Scientist: The target is a bacterial AAA+ ATPase domain-containing protein, possibly just one domain of it: MTKILKKYTIIPPELYVKRSADNQLQNIIDEMERPGYVLVARQMGKTNLLFNAKRELENDNRLFVYVDLSNTFEKERECYQNIVDLIIEPNENILRESIPEIISLRQLKLSPHQEYLKSLRIILNELQGDLIIILDEIDALRNCNYSDHIFAQIRSTYFARTNFPVLKKITYVLSGVIEPSDLIKDRNKSPFNIGEKIYLDDLLMRSI

The starting binder is a nanobody: EVQLVESGGGLVQAGGSLRLSCVASGISSISLQLAWYRQPPGNERDWVATIFVSVTIYADSVKGRFTVSRDNAKNTLYLQMNSLEPEDTATYYCWDNQRDIWGQGTLVTVSS

Predicted starting complex, target first:
Amino acid sequence: MTKILKKYTIIPPELYVKRSADNQLQNIIDEMERPGYVLVARQMGKTNLLFNAKRELENDNRLFVYVDLSNTFEKERECYQNIVDLIIEPNENILRESIPEIISLRQLKLSPHQEYLKSLRIILNELQGDLIIILDEIDALRNCNYSDHIFAQIRSTYFARTNFPVLKKITYVLSGVIEPSDLIKDRNKSPFNIGEKIYLDDLLMRSI
Amino acid sequence: EVQLVESGGGLVQAGGSLRLSCVASGISSISLQLAWYRQPPGNERDWVATIFVSVTIYADSVKGRFTVSRDNAKNTLYLQMNSLEPEDTATYYCWDNQRDIWGQGTLVTVSS
Repeated sequence: MTKILKKYTIIPPELYVKRSADNQLQNIIDEMERPGYVLVARQMGKTNLLFNAKRELENDNRLFVYVDLSNTFEKERECYQNIVDLIIEPNENILRESIPEIISLRQLKLSPHQEYLKSLRIILNELQGDLIIILDEIDALRNCNYSDHIFAQIRSTYFARTNFPVLKKITYVLSGVIEPSDLIKDRNKSPFNIGEKIYLDDLLMRSI
Repeated sequence: EVQLVESGGGLVQAGGSLRLSCVASGISSISLQLAWYRQPPGNERDWVATIFVSVTIYADSVKGRFTVSRDNAKNTLYLQMNSLEPEDTATYYCWDNQRDIWGQGTLVTVSS
């Protein structure tokens, strides 16, 4: 099993063995009420978990966007705009009306967090279904002076639902190889305090 | 360091055509949202066109005459300018919105 697993970077769907983490992640995505997070001390197949979730759960009413944060940006605004760009680029045909509005919004020179939240609201107003944003390699943000702001913004998305109900259509899945206390200094602003930890067992693959 | 360099400007007669290029260096991939601006002599910088992924939008004054495009393999943004008018005379700049950086500009002069 373990040595066969090294043959594949991403296990093919017919060989993938579901773990309790897969069911937990599915429940988080089905509920859309809180972020999920996978924080492990070492690689335990978290990328396989995330990619399997996307290929099995994505449908016409549920859009997944995978964001690899290992290539960090100098400025907070760049990080947010990269997330938005990754939502739009593969989905430009179904988000055609959002694009001109986001272009205009980016010319207003709002604060980075206001621009990001308004960008999400624009996208979600046009999108027919739900949006799941997977932020992978989040431990890379430890080296950014804006990391606390990113995590606070993720948390605030859930509280902003009170004023902007369209934000009920988005949830986050956060993934990395570090403890939450090592990522964010202000625990009152932490998304991990309102999120659900996904417990990851060893990665398996079907024999034969 | 990321730099944008415009080229392709020059003198052209009214009704003519010109193609501007903006090459980005110091990056592995060009930003998804890029724009052309122009500054007519003695005036403020005006928006001309934006491309975001494959979606293009244009100022009313250039719509139908100008075409913005990109070649991501070459990290290059283009502006094809047709049916040029003397009012198109300006220094043309490319802008990377995400990085908030500008090129140095390339002068276009349209004579009657």

How does it sit?

Colleague: Every structure and change in binding here is predicted, not measured. Numbering runs sequentially along each chain, without an antibody scheme. The binder's CDR2 loop lies across a mostly helical site, with Phe52 against target Ile88, Ile99, Ile102 and Ile103, flanked by Asp85 and Arg106. Binder Ser54 hydrogen-bonds to target Glu92, while CDR1 and CDR3 add further contacts. This design is our first incumbent, the best so far, against which a candidate is judged.

Scientist: Is the F52E variant going to bind worse?

Colleague: Yes, far worse in the prediction, with no reliable placement on the target. A carboxylate probably suits neither the isoleucines that the ring covered nor the acidic target Asp85.

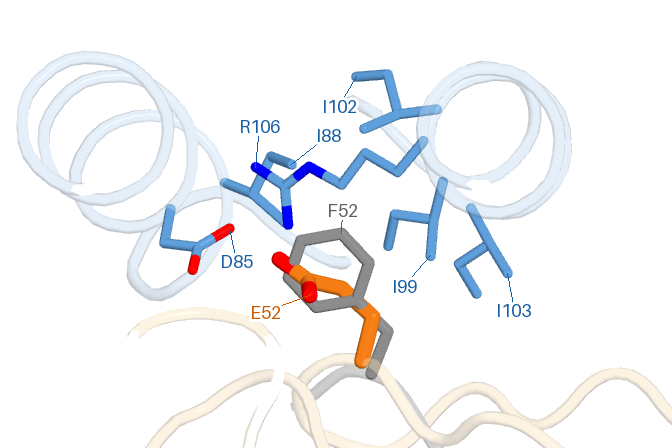
F52E near target Asp85, Ile88, Ile99 and Ile103, with the old side chain gray, the new one orange and target residues blue. The close-ups each come from a single predicted structure, whose polar contacts are dashed; the text goes by what most predictions agree on, which may be fewer bonds.

Scientist: Weaker or stronger with L32E in CDR1, plus F52M, S54N and I57L in CDR2?

Colleague: Much weaker, as modelled, with no convincing complex. The ring at 52 goes, and an acid replaces binder Leu32 beside target Asp85 and Glu89. Either could hurt, but their effects can't be separated.

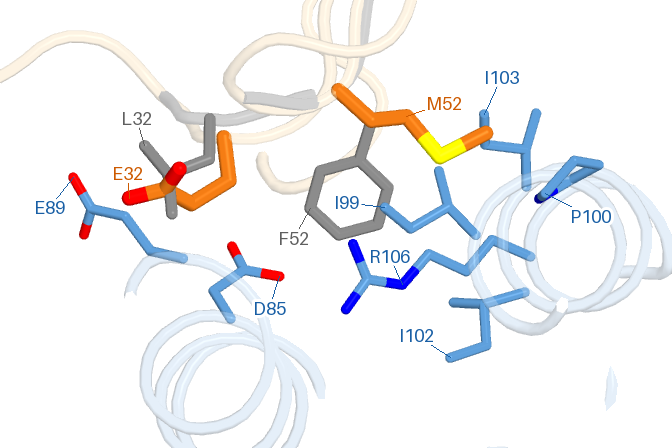
F52M and L32E, laid onto the incumbent's pose, near target Asp85, Glu89, Ile99 and Ile103.

Scientist: Is W95F, in CDR3, bad news for binding?

Colleague: Neither good nor bad, by prediction, so the incumbent stays. Binder Trp95 only grazes target Lys109, and phenylalanine makes no lasting contact, so there seems little to lose.

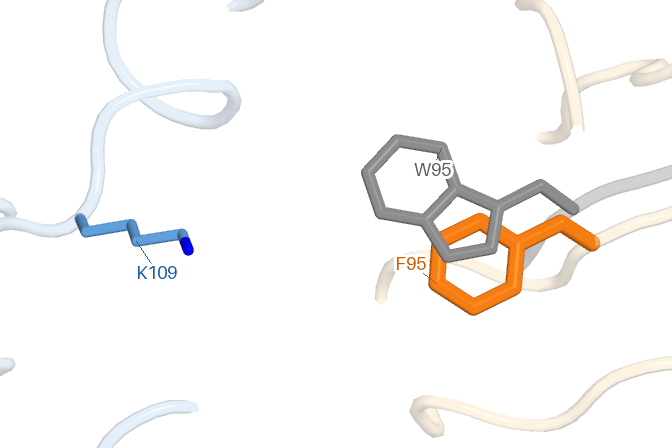
W95F beside target Lys109.

Scientist: With L32I, F52Q, V53L and V55I, should we expect improvement?

Colleague: No, expect a steep decline and no dependable binding position. These CDR1 and CDR2 swaps are conservative except for F52Q, which puts a polar amide at the target's isoleucine patch. That is a plausible cause, though unproven.

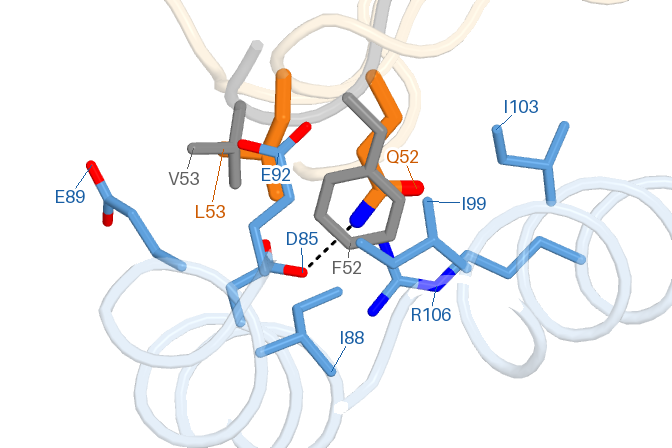
F52Q and V53L near target Ile88, Glu89, Glu92 and Ile103.

Scientist: Will I30L, in CDR1, bind worse?

Colleague: No, predicted binding is about equal, and the edit isn't kept. Neither side chain steadily engages the target.

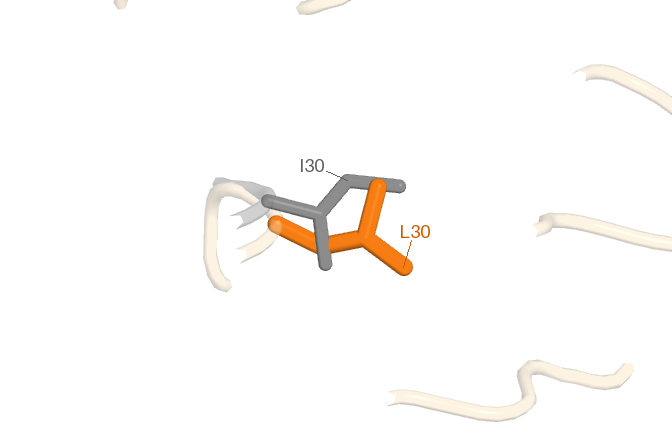
I30L, with no target residue close enough to draw.

Scientist: Weaker or stronger with S54Y?

Colleague: Far weaker, as computed, and the binder can't be placed with confidence. The small serine hydrogen-bonds to target Glu92, and a bulky ring may not fit there.

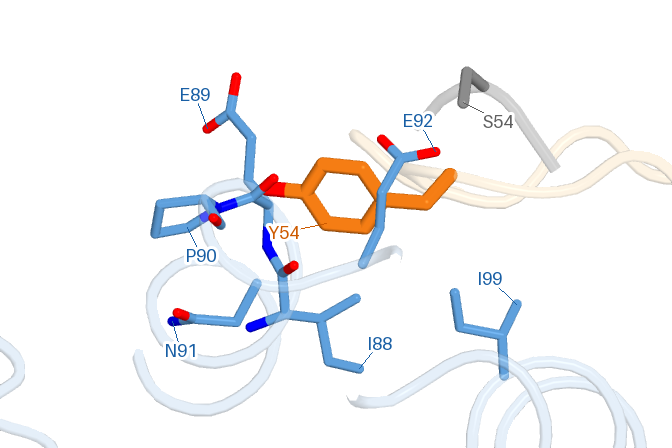
S54Y, laid onto the incumbent's pose, near target Ile88, Glu89 and Glu92.

Scientist: Does T50S, in CDR2, spell trouble?

Colleague: No, predicted binding improves, and this becomes the incumbent. Serine touches target Ile103 as threonine did, and binder Ile57 now reaches target Pro100. Removing a methyl group may let the loop settle more snugly.

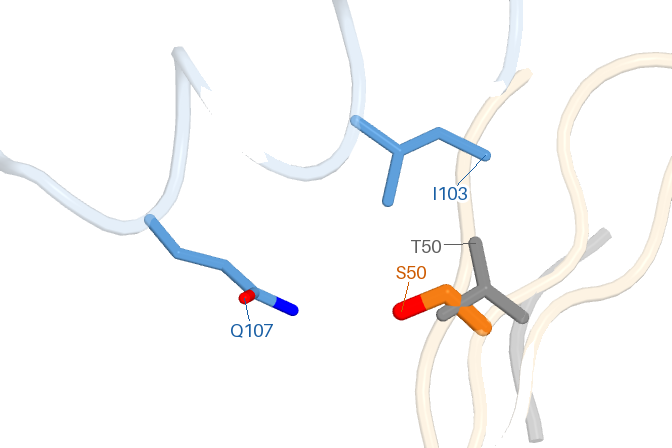
T50S near target Ile103 and Gln107.

Scientist: If we add N97E in CDR3, should the binder improve?

Colleague: No, expect a large decline. Binder Asn97 hydrogen-bonds to target Gln81, whereas the glutamate candidate has no trustworthy arrangement. The contacts don't explain so large a loss.

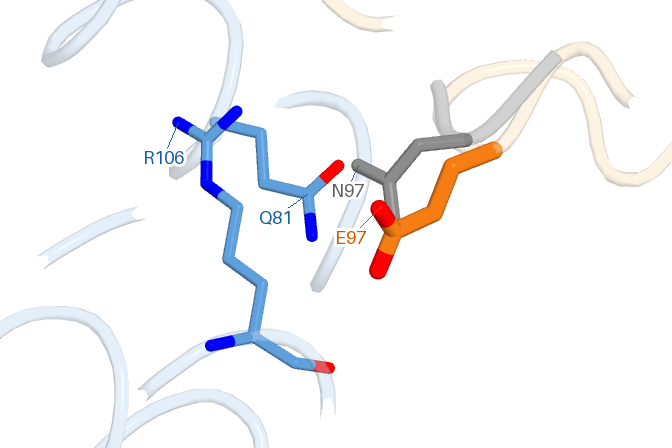
N97E near target Gln81 and Arg106.

Scientist: With Ser50 in the binder, is S54Y going to bind worse?

Colleague: Yes, it is again predicted to be far worse, with no settled placement. Binder Ser54 here bonds to target Glu92 through both side-chain and backbone hydrogen bonds, a close fit that tyrosine probably disrupts.

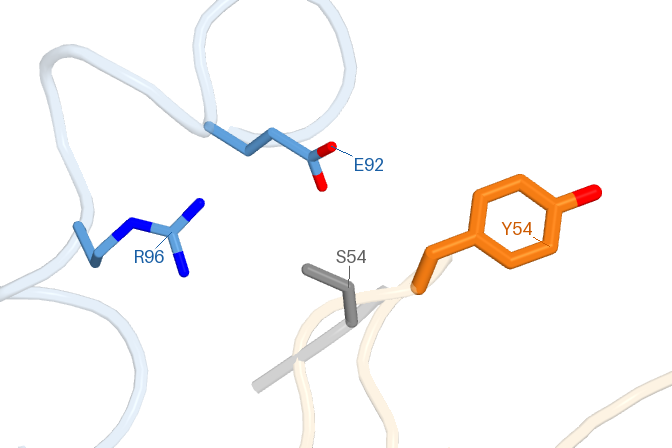
S54Y near target Glu92 and Arg96.

Scientist: And S54R, weaker or stronger?

Colleague: Weaker, as modelled. Arginine lies against target Glu92 and forms a salt bridge, but serine's hydrogen bonds disappear. Pairing charges apparently doesn't make up for that close fit, so serine stays.

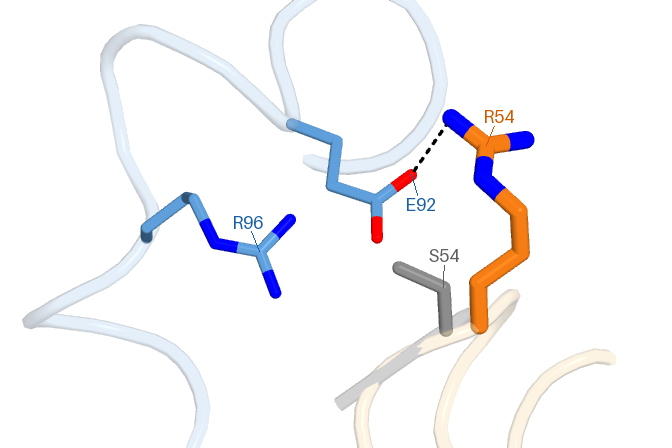
S54R near target Glu92 and Arg96.

Scientist: Is F52Y bad news?

Colleague: No, it's good news for predicted binding, and it joins T50S in the incumbent. The ring still covers the target's isoleucines and, though contact with Arg106 goes, gains a hydrogen bond to Asp85. Tyrosine seems to suit a greasy patch with an acidic rim.

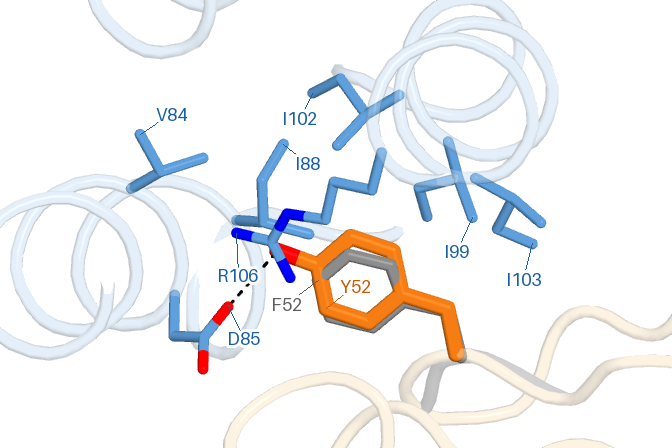
F52Y among target Asp85, Ile88, Ile99, Ile103 and Arg106.

Scientist: Should we expect improvement from V53L in CDR2 with N97E, Q98L and D100N in CDR3?

Colleague: Yes, improvement is expected, and all four carry forward. Binder Leu53 adds target Ile88 to valine's contacts with Glu89 and Glu92. Binder Gln98 was only skimming the surface, whereas Leu98 nestles against target Phe73, Glu78, Gln81 and Asn82. Binder Asn100 brushes target Lys75 and Glu78, where aspartate had no stable contact. Elsewhere, binder Ser54 and Val55 pick up target Arg96, while Tyr52 loses target Ile102.

At binder position 97, asparagine was resting on target Arg106. Glutamate keeps that contact, hydrogen-bonds to Gln81 and forms a salt bridge with Arg77. Since N97E alone did badly earlier, its effect probably depends on its neighbours, and no single edit can take the credit.

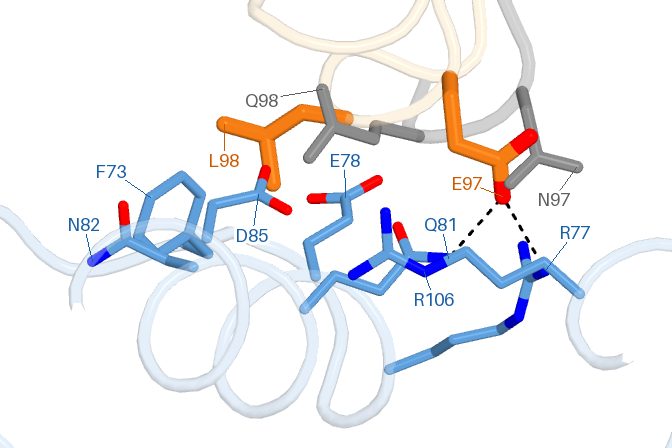
Q98L and N97E near target Phe73, Arg77, Glu78 and Gln81.

Scientist: Will the candidate with L32F, Y52F, I57L and L98N bind worse?

Colleague: Yes, far worse by prediction. Binder Phe52 loses tyrosine's contact with target Asp85, and Asn98 trades leucine's packing around target Phe73 for a hydrogen bond to Asp85. Binder Phe32 keeps the same partners, and Leu57 adds target Ser104. Binder Glu97 loses its hydrogen bond to target Gln81 but gains a salt bridge with Arg106. The new polar contacts apparently can't replace what is lost.

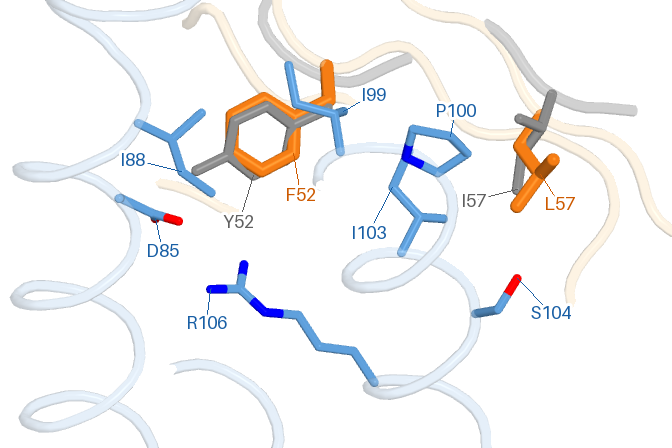
Y52F and I57L near target Asp85, Pro100, Ile103 and Ser104.

Scientist: Weaker or stronger with L32R, S50R, S54N and, in CDR3, R99P?

Colleague: Much weaker, as computed, with no credible docking. Arginine at 50 may crowd target Ile103, and asparagine may upset serine's bonds to target Glu92 and Arg96. Binder Arg99 hardly meets the target, but proline could distort its loop. The blame can't be apportioned.

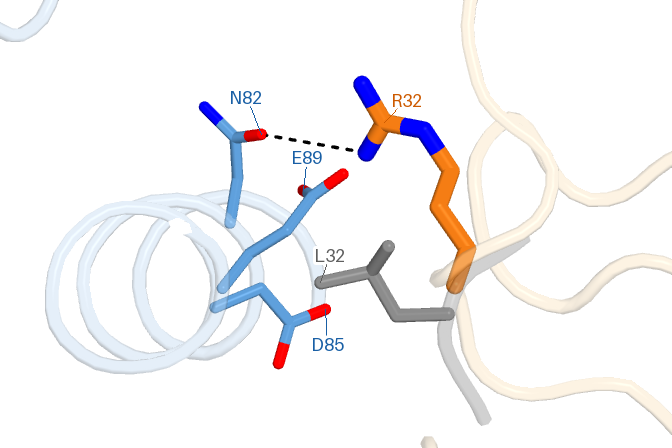
L32R near target Asn82, Asp85 and Glu89.

Scientist: Is E97Q alone bad news?

Colleague: Yes, predicted binding falls. Glutamine keeps the hydrogen bond to target Gln81 and the contact with Arg106, but loses the Arg77 salt bridge and the packing against Gln81. With shape nearly unchanged, this suggests the charge matters in this incumbent.

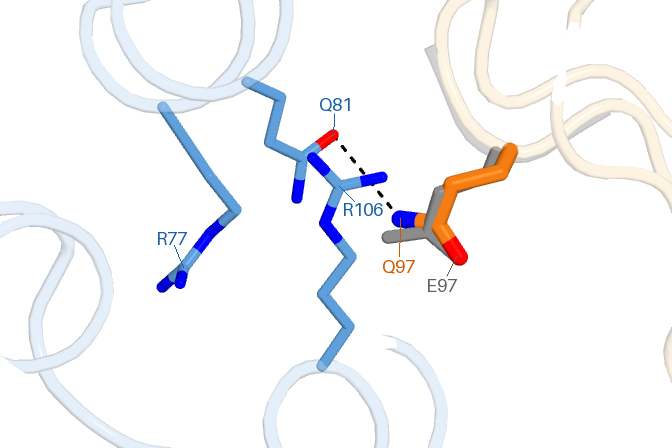
E97Q near target Arg77, Gln81 and Arg106.

Scientist: Would L34A in CDR1, with Y52F, L53G and E97Q, improve things?

Colleague: No, expect a sharp decline. The hydrogen bond from binder Tyr52 to target Asp85 goes, as does the salt bridge to target Arg77. Glycine gives up leucine's packing and only glances off target Glu92. Binder position 34 has no persistent contact either way.

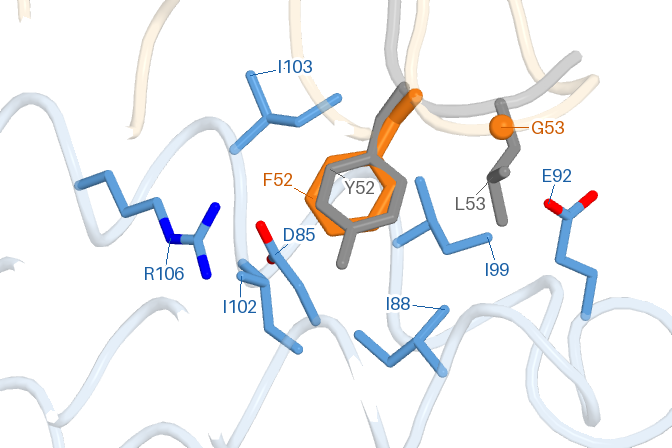
Y52F and L53G near target Asp85, Ile88 and Glu92.

Scientist: Will S28P and Q33W in CDR1, with L53G and S54G, bind worse?

Colleague: Yes, far worse in the prediction, with the placement uncertain. Binder Ser28 has no regular partner, but Gln33 hydrogen-bonds to target Arg106, which tryptophan may not manage. The glycines remove contacting side chains and may loosen CDR2.

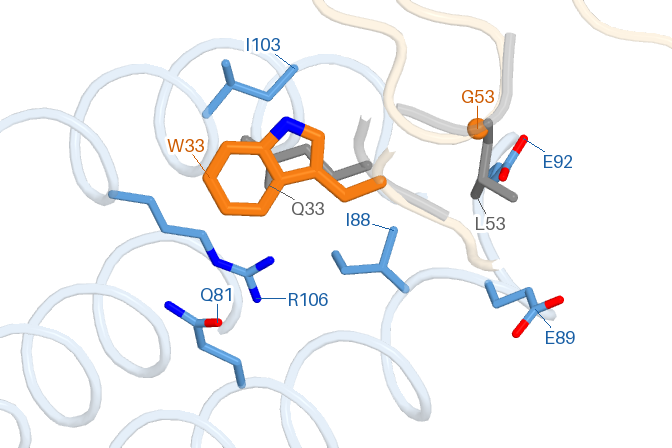
Q33W and L53G near target Ile88, Glu92 and Arg106.

Scientist: Which design is best overall?

Colleague: The one carrying T50S, F52Y, V53L, N97E, Q98L and D100N. It is predicted to bind far better than the start, with a confidently modelled interface: EVQLVESGGGLVQAGGSLRLSCVASGISSISLQLAWYRQPPGNERDWVASIYLSVTIYADSVKGRFTVSRDNAKNTLYLQMNSLEPEDTATYYCWDELRNIWGQGTLVTVSS

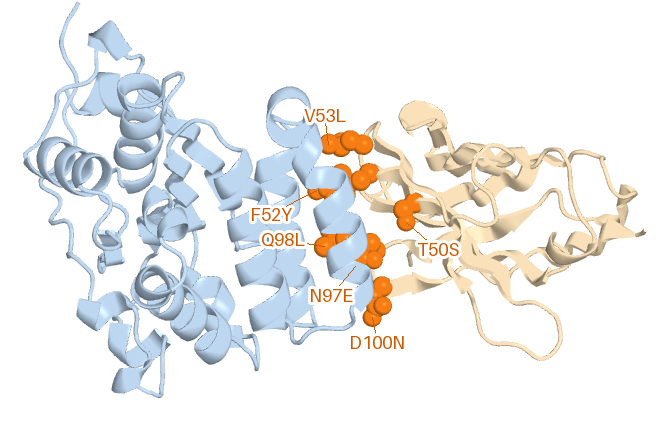
The whole final complex, with the target pale blue, the binder pale orange and side chains that differ from the start as orange spheres.

Scientist: So what does this target want from a binder?

Colleague: The predictions favor an aromatic ring at binder position 52, preferably tyrosine, covering target Ile88, Ile99 and Ile103 while bonding to Asp85. They favor small serines at binder positions 50 and 54, the latter bonded to target Glu92. Around these, binder Leu32, Leu53, Val55 and Ile57 supply nonpolar packing, and Gln33 bonds to target Arg106.

In CDR3, they favor Glu97 facing target Arg77 alongside Leu98 against target Phe73, although that pair arrives only within a group of edits, and glutamate fares badly without that group. They argue against acidic or non-aromatic residues at 52, bulky ones at 54, neutralizing Glu97 once its salt bridge forms, and combinations that strip CDR2 side chains down to glycine.